# Designing an antibody Fv against a DUF3194 protein

The target is a DUF3194 domain-containing protein from the TACK group of archaea, possibly just one domain of it. Its site spans an acidic helix, a basic turn and an exposed strand.

Target sequence: METVEDIGLPELTSEQIEELCSVAEEAARKHVLSKVSPKRIESLNISVETEGTKPVTITVDVEVSLSPIMKNFNVEKLADEAVKEAFSSVEKYLRELKCQSEK

Starting Fv: VH: EVQLQQSGPELVKPGASVKMSCKASGYILKGDTIHWVKQKPGQGLEWIGYIFLFQGLAKYNEKFKGKATLTSDKSSSTAYMELSSLTSEDSAVYYCARYNIHIYWGQGTLVTVSA VL: DIVMTQSPATLSVTPGDRVSLSCRASQSIDEFLHWYRQKSHESPRLLIKYADLLESGIPSRFSGSGSGSDFTLSINSVEPEDVGVYYCQNTLTRVLTFGSGTKLEIK

Predicted structure:
């Protein structure tokens, strides 16, 4: 679980928070599917929650369950990587918003 | 053992709105999405959008922005779709589908728009 | 947007025939393709996941193949209950794009 600190943006709108959550979820999902065939995934749960308005805290949780044939695969590492990709994409989105707002 | 129960058929007048429901039975995973799909009589399947059942975050097919509004109530495991400014082109069966990595379909809701 | 093209539009067969249905994506979707059968007055039924993975409870006469942009659904011995419309679906993203369908009929 990781959080995003306030980086100098004004208070985010509800639409921006929804888009931010979508960006995070899509990045995490894309990362998991780039590393493991969906045929080997029994369940994939990606949850993105927000709390507060200034600062906005974003929580990303990734849970992956793989087929027994994948018994030596490091699921915890995959989940951690997916969370990191989600926050990398969130940071990129926030920078783009900051750039637009400064024009 | 996932089942989706959709609300019953609707007969509505042009210009009105209709709101239909899709209730998921079983435990809700935070990543679960409910997709909505339109099928006019004798025609194919057209994706409307999806909503994250727990978070309430929705994404829309551009064609349906302004026509469809997706909401959810995580306490009842129910997703909703409202269609506004109905015309005869909105007469169709509307399916919901639960998607996480596996997909399950509801039985459909028939909407008939008649003057 | 990715366009899914199915052929033929209609296929008339005799029980016991081996048939193949085609689906083509306008750009590569790797293995991210599902196949459905929709019987009259019913919801779509998932048959094949991710190009070639048979869904639980689906008879082994159904199989899928292909990757990238060209995909095939095969039925090795058609039964009367297989009548319906078959759809392919792009699952590369959460935007669900369907083909126009292939109607399977019994002569």
């Amino acid at each position: 679980m990781e959080t995003v600190e306030d980086i100098g943006l004004p208070e985010l709108t509800s639409e921006q928070i929804e888009e931010l959550c979508s960006v995070a979820e899509e990045a995490a999902r894309k990362h998991v599917l780039s590393k493991v065939s969906p045929k080997r995934i029994e369940s994939l749960n990606i949850s993105v929650e927000t709390e507060g308005t200034k600062p906005v805290t974003i929580t990303v949780d990734v849970e992956v369950s793989l087929s027994p044939i994948m018994k030596n695969f490091n699921v915890e590492k995959l989940a951690d990587e997916a969370v990191k990709e989600a926050f990398s994409s969130v940071e990129k989105y926030l920078r783009e918003l900051k750039c637009q707002s400064e024009k | 053992e996932v089942q989706l129960q959709q609300s019953g058929p609707e007969l509505v007048k042009p210009g009105a709105s209709v709101k239909m429901s899709c209730k998921a039975s079983g435990y809700i995973l935070k990543g679960d999405t409910i997709h909505w799909v339109k099928q006019k009589p004798g025609q194919g399947l057209e994706w409307i959008g999806y909503i994250f059942l727990f978070q309430g975050l929705a994404k829309y097919n551009e064609k349906f922005k302004g026509k469809a509004t997706l909401t959810s109530d995580k306490s009842s495991s129910t997703a909703y779709m409202e269609l506004s400014s109905l015309t005869s082109e909105d007469s169709a069966v509307y399916y919901c589908a639960r998607y996480n990595i596996h997909i399950y379909w509801g039985q459909g809701t028939l909407v008939t728009v008649s003057a | 947007d990715i366009v899914m093209t199915q052929s033929p539009a209609t296929l008339s067969v005799t029980p016991g025939d081996r048939v193949s249905l085609s689906c083509r994506a306008s750009q590569s979707i790797d293995e991210f393709l599902h196949w459905y059968r929709q019987k009259s007055h019913e919801s779509p039924r998932l048959l094949i996941k991710y190009a070639d993975l048979l869904e639980s409870g689906i008879p082994s006469r159904f199989s899928g193949s292909g990757s990238g942009s060209d995909f095939t659904l095969s039925i090795n011995s058609v039964e009367p209950e297989d009548v319906g419309v078959y759809y392919c679906q792009n699952t590369l993203t959460r935007v669900l794009t369907f083909g126009s369908g292939t109607k399977l009929e019994i002569k």

All structures and binding outcomes here are predictions, with no affinity measurements behind them. Numbering is sequential along each chain. Binder residues are marked heavy or light; the rest are the target's. Each candidate modifies the incumbent, the best design so far.

## The strand and the heavy loops

What happens with heavy Gly31Lys and Phe52Pro plus light Glu31Asp and Thr91Gly?

Result: The candidate ranks far lower. Heavy Gly31 had a backbone hydrogen bond to Asn45, heavy Phe52 rested against Glu25, and light Glu31 engaged Ser37 and Lys39. No reliable pose emerges, so no single swap can be blamed.

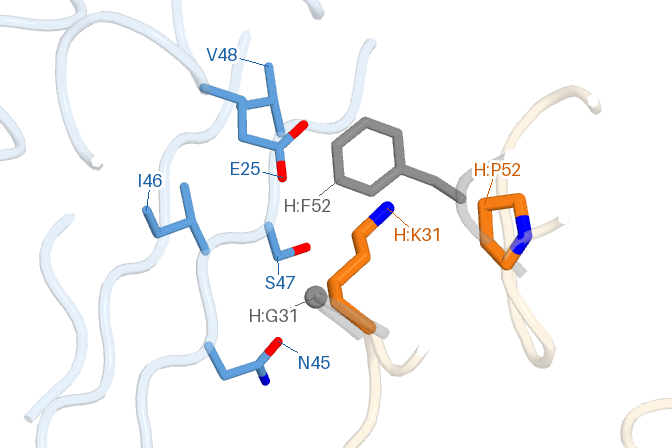
Heavy Gly31Lys and Phe52Pro near Glu25 and Asn45, with old side chains gray, new ones orange and target residues blue. These views use one predicted model apiece and draw its polar contacts as dashes; the description keeps to bonds found in a majority of the models.

How do heavy Leu29Val, Lys30Arg and Gly31Ser fare with light Leu53Met?

Result: Predicted affinity is about unchanged, and the incumbent stays. Heavy Val29 and light Met53 preserve the earlier packing, heavy Arg30 keeps the Glu49 salt bridge, and heavy Ser31 adds hydrogen bonds to the Leu44 and Ile46 backbone. Extra contacts need not bring a gain.

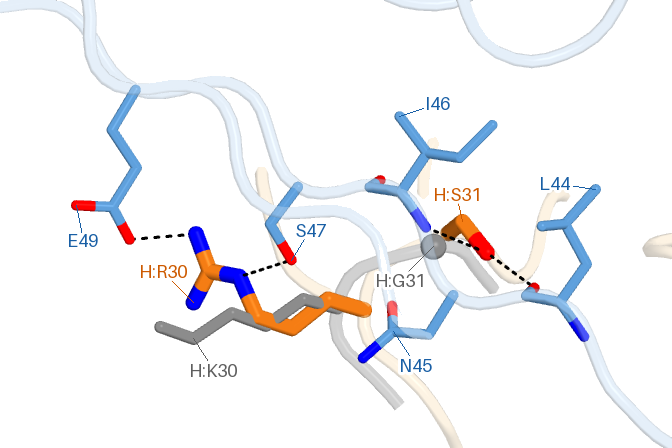
Heavy Gly31Ser and Lys30Arg beside Asn45, Ile46 and Glu49.

Does heavy His102Asn, in CDR-H3, matter?

Result: It ranks about level. The hydrogen bond to the Glu42 backbone fades to a glancing contact, suggesting that it contributes little.

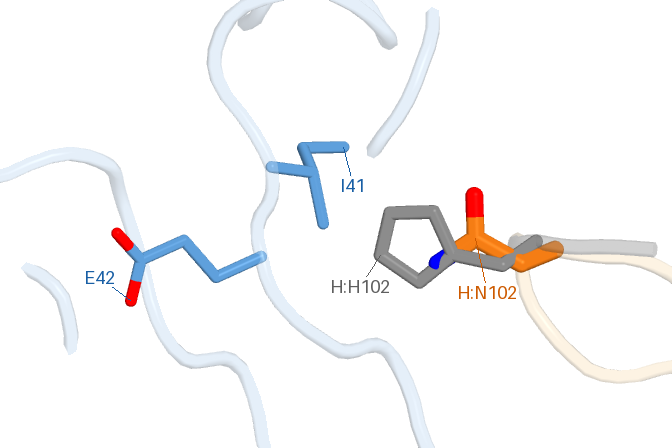
Heavy His102Asn near Ile41 and Glu42.

## The helix and the surrounding loops

What about heavy Phe52Arg and Leu57Ile, in CDR-H2?

Result: Predicted affinity increases, and this becomes the incumbent. Where phenylalanine only leaned on Glu25, heavy Arg52 forms salt bridges with Glu18 and Glu25, hydrogen-bonds to Ser22 and packs against Cys21. Heavy Ile57 keeps Glu18 but loses Cys21, while heavy Tyr50 gains hydrogen bonds to Glu18 and Ser22. Positive charge plausibly suits this acidic face, though neither swap is tested alone.

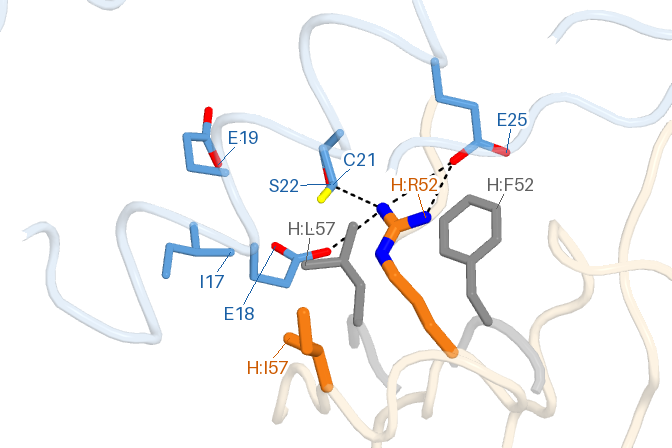
Heavy Phe52Arg and Leu57Ile facing Glu18, Cys21, Ser22 and Glu25.

Where do heavy Gly31Pro and Tyr50Ile lead, together with light Phe32Arg and Tyr50Asp?

Result: The candidate is predicted to bind far worse. The pose shifts, and heavy positions 31 and 50 lose their hydrogen bonds to strand and helix. Light Asp50 still meets Pro38, but light Arg32 only grazes Leu33 and the like-charged Arg29.

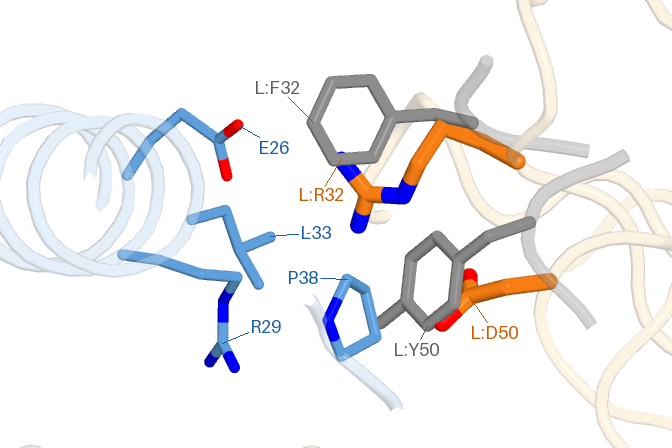
Light Phe32Arg and Tyr50Asp near Arg29, Leu33 and Pro38.

And heavy Arg52Tyr, Lys59Glu and Asn100Asp with light Leu92Ile?

Result: This ranks far lower, with no dependable pose. Heavy Arg52 and Lys59 both paired with Glu18, whereas the other two positions hardly reached the target. Losing positive charges and adding negative ones probably sets the binder against the acidic helix.

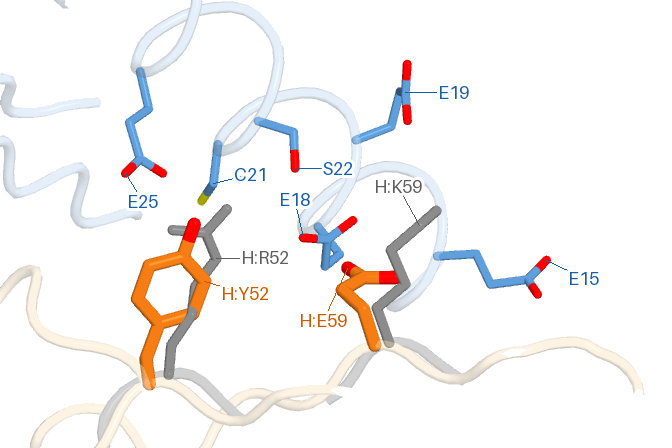
Heavy Arg52Tyr and Lys59Glu, laid onto the earlier pose, near Glu18 and Glu25.

## The basic turn

What does light Tyr50Gly do in CDR-L2?

Result: Predicted affinity holds roughly steady. Packing against Pro38 largely disappears, while light Glu31 gains a hydrogen bond to Ser37. The ring appears dispensable.

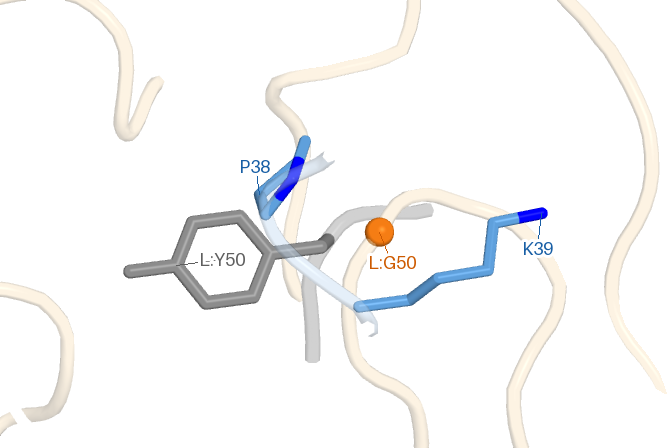
Light Tyr50Gly near Pro38 and Lys39, with the old binder laid onto the new pose.

How does heavy His102Ile do alongside light Leu53Glu?

Result: The ranking hardly moves, so the incumbent remains. Heavy Ile102 gives up the hydrogen bonds to the Ile41 and Glu42 backbone. Light Glu53 lies against Lys39 as leucine did, forming no salt bridge despite the opposite charges.

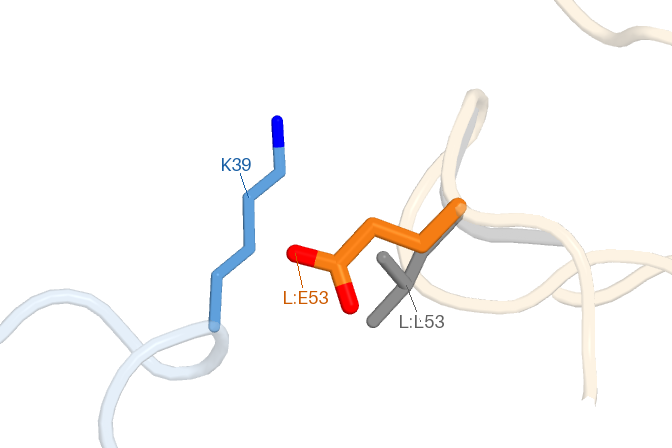
Light Leu53Glu beside Lys39, with the old binder laid onto the new pose.

## CDR-H1 at the strand

What follows from heavy Gly31His alone?

Result: Predicted affinity decreases sharply. The histidine packs against Ile46 and Ser47, but the backbone hydrogen bond to Asn45 goes, and heavy Arg52 loses Cys21 and Ser22. A bulky ring here may disturb the fit as far as the helix.

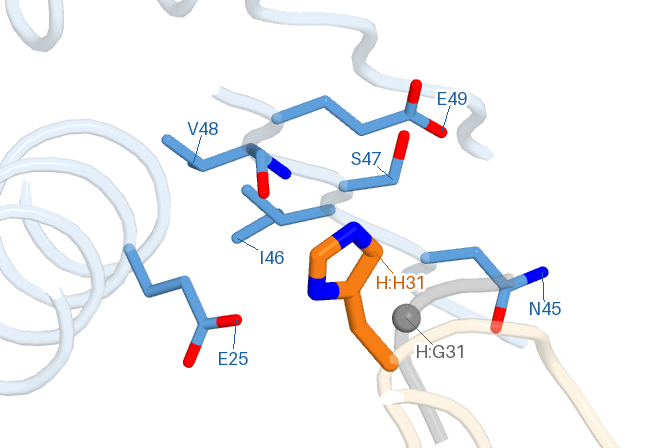
Heavy Gly31His beside Asn45, Ile46 and Ser47.

And heavy Gly31Asn?

Result: It ranks lower. Asparagine keeps the Asn45 bond, adds one to the Leu44 backbone and packs along the strand. These contacts do not explain the decline; glycine's small size or backbone freedom may matter.

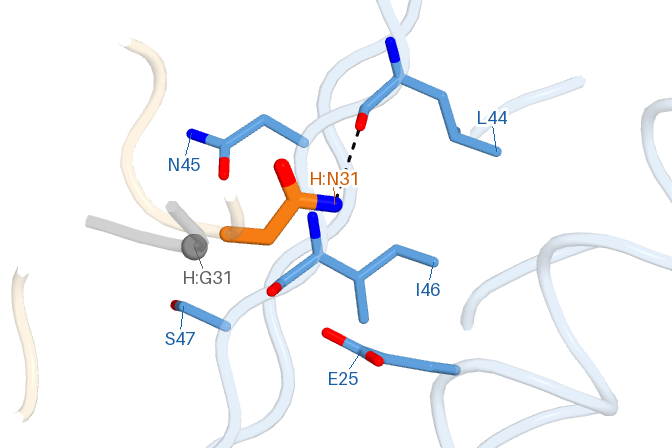
Heavy Gly31Asn beside Leu44, Asn45 and Ile46.

What of heavy Gly31Glu and Ile57Leu with light Tyr50Pro and Leu53Trp?

Result: This candidate is predicted to bind worse. Heavy Glu31 trades the Asn45 bond for packing against Ile46 and Ser47, and heavy Ile101 loses Ile41. The other swapped positions keep their partners, making heavy position 31 a suspect, though an unproven one.

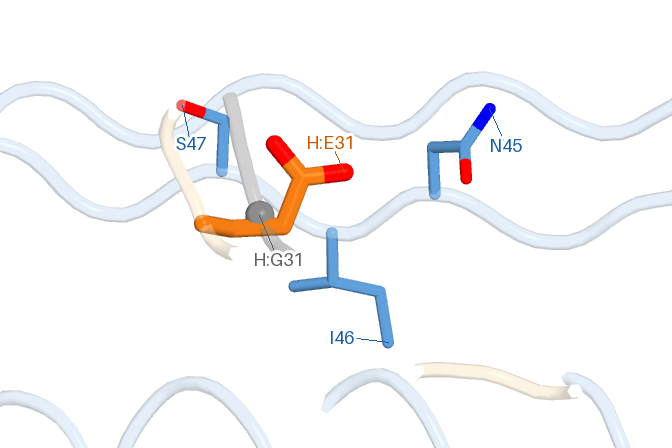
Heavy Gly31Glu near Asn45, Ile46 and Ser47.

## Across the heavy and light loops

What does light Phe32Leu change in CDR-L1?

Result: Predicted affinity increases, giving a new incumbent. Phenylalanine packed against Leu33; leucine only brushes Leu33 and Pro38, while light Tyr50 gains contact with Lys39. The smaller side chain may let its neighbors settle, but the contacts offer no clear explanation.

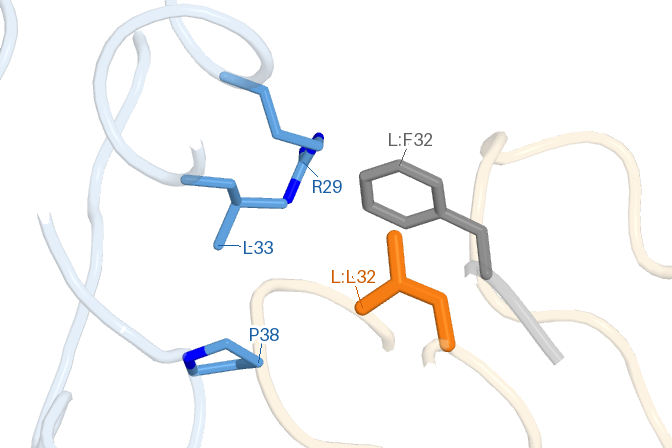
Light Phe32Leu near Arg29, Leu33 and Pro38.

How do heavy Leu29Tyr, Ile57Leu and Tyr99Phe fare with light Leu96Thr?

Result: The candidate ranks higher, and all four swaps carry forward. Heavy Tyr29 extends the packing from Asn45 to Ile46, and heavy Leu57 reaches Ile17 as well as Glu18. Heavy Gln55 gains a hydrogen bond to the Val48 backbone and heavy Lys59 pairs with Glu19, although heavy Gly31 loses its Asn45 bond. Heavy Phe99 and light Thr96 make no lasting target contact. Broader packing may help, but no swap is isolated.

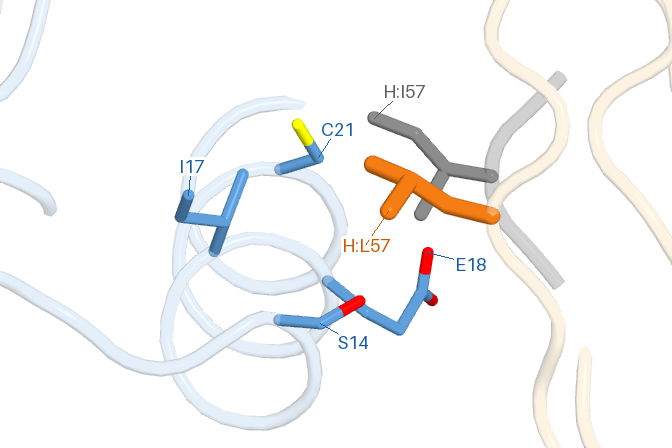
Heavy Ile57Leu beside Ile17, Glu18 and Cys21.

Does light Asp30Gly, in CDR-L1, make a difference?

Result: It is predicted to bind about as well and is not kept. Neither residue steadily touches the target, and new heavy-chain contacts with Ser47 bring no evident benefit.

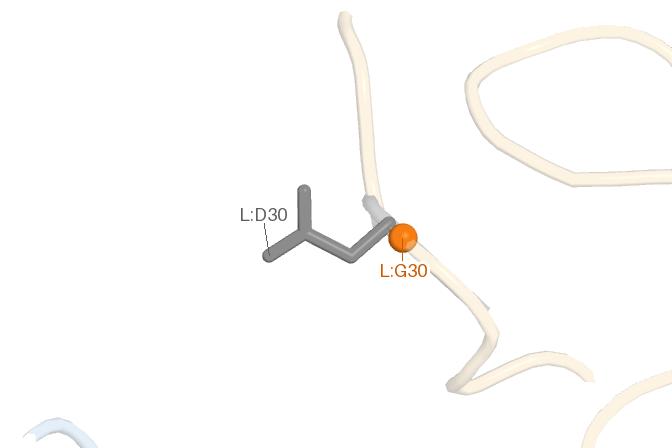
Light Asp30Gly, with no target residue close enough to draw.

What about heavy Gly31Ser, Phe99Val and His102Gln with light Arg94Pro?

Result: Predicted affinity decreases steeply. Light Pro94 loses the Glu25 salt bridge, and light Thr91 and Leu92 lose their backbone hydrogen bonds to Arg29. Heavy Ser31 bonds to Asn45, heavy Gln102 scarcely reaches Glu42, and heavy Val99 stays clear of the target. Earlier candidates tolerated heavy Ser31 and changes at heavy position 102, so the proline is a likely cause, though heavy Val99 could contribute.

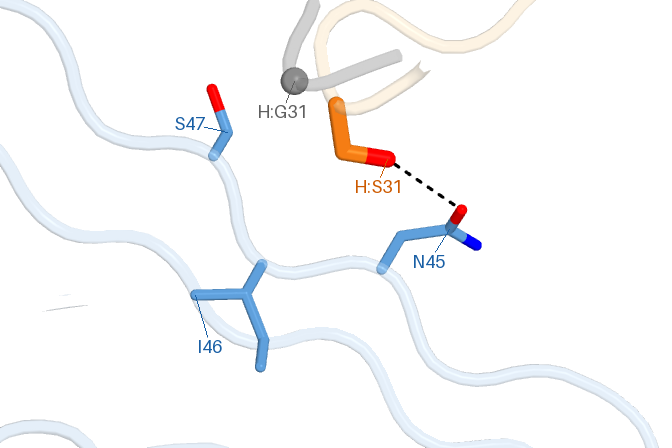
Heavy Gly31Ser beside Asn45, Ile46 and Ser47.

What happens with heavy Tyr29Gln?

Result: It ranks about the same, leaving the incumbent in place. Glutamine keeps the Asn45 packing and exchanges Ile46 for a hydrogen bond to Glu63, so an aromatic ring seems optional here.

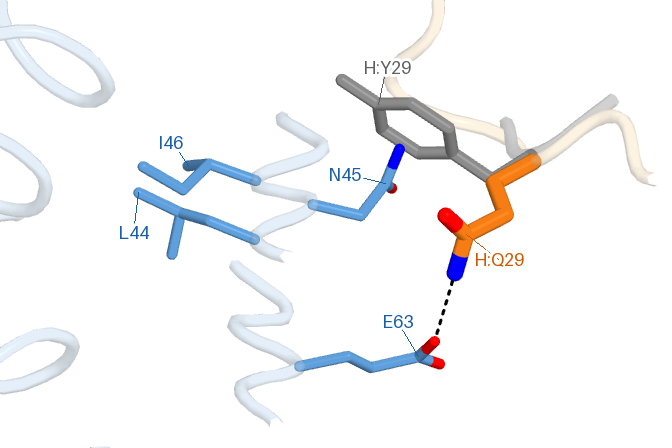
Heavy Tyr29Gln near Asn45, Ile46 and Glu63.

## The whole interface

The best design carries heavy Leu29Tyr, Phe52Arg and Tyr99Phe with light Phe32Leu and Leu96Thr; heavy position 57 is leucine again. It ranks far higher than the start, with a confidently modelled interface.

Final Fv: VH: EVQLQQSGPELVKPGASVKMSCKASGYIYKGDTIHWVKQKPGQGLEWIGYIRLFQGLAKYNEKFKGKATLTSDKSSSTAYMELSSLTSEDSAVYYCARFNIHIYWGQGTLVTVSA VL: DIVMTQSPATLSVTPGDRVSLSCRASQSIDELLHWYRQKSHESPRLLIKYADLLESGIPSRFSGSGSGSDFTLSINSVEPEDVGVYYCQNTLTRVTTFGSGTKLEIK

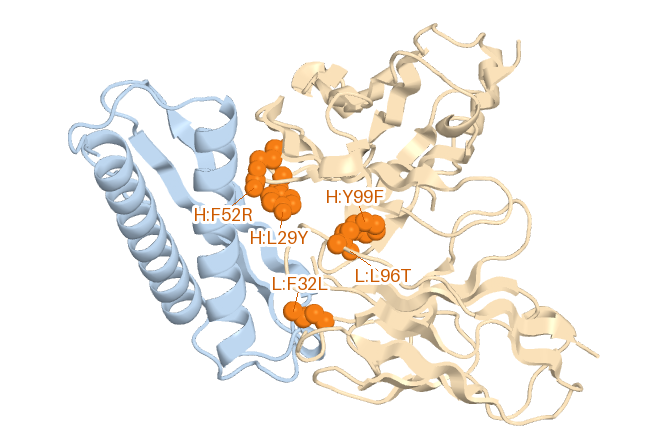
The final complex, with the target pale blue, the binder pale orange and side chains that differ from the start as orange spheres.

The predictions favor positive charge against the acidic helix: heavy Arg52 at Glu18 and Glu25, heavy Lys59 at Glu19, and light Arg94 at Glu25. Heavy Tyr50 adds hydrogen bonds and heavy Leu57 adds packing, while the light CDR-L3 backbone holds Arg29. Along the strand, they favor glycine at heavy position 31, with heavy Lys30 paired to Glu49. Near Leu33, leucine beats phenylalanine at light position 32, and light Glu31 and Asp52 complement Lys39.

Heavy positions 29 and 102 and light positions 50 and 53 appear tolerant. The predictions argue against large side chains at heavy position 31 and, less certainly because those swaps came in groups, against acids facing the helix or proline in place of light Arg94.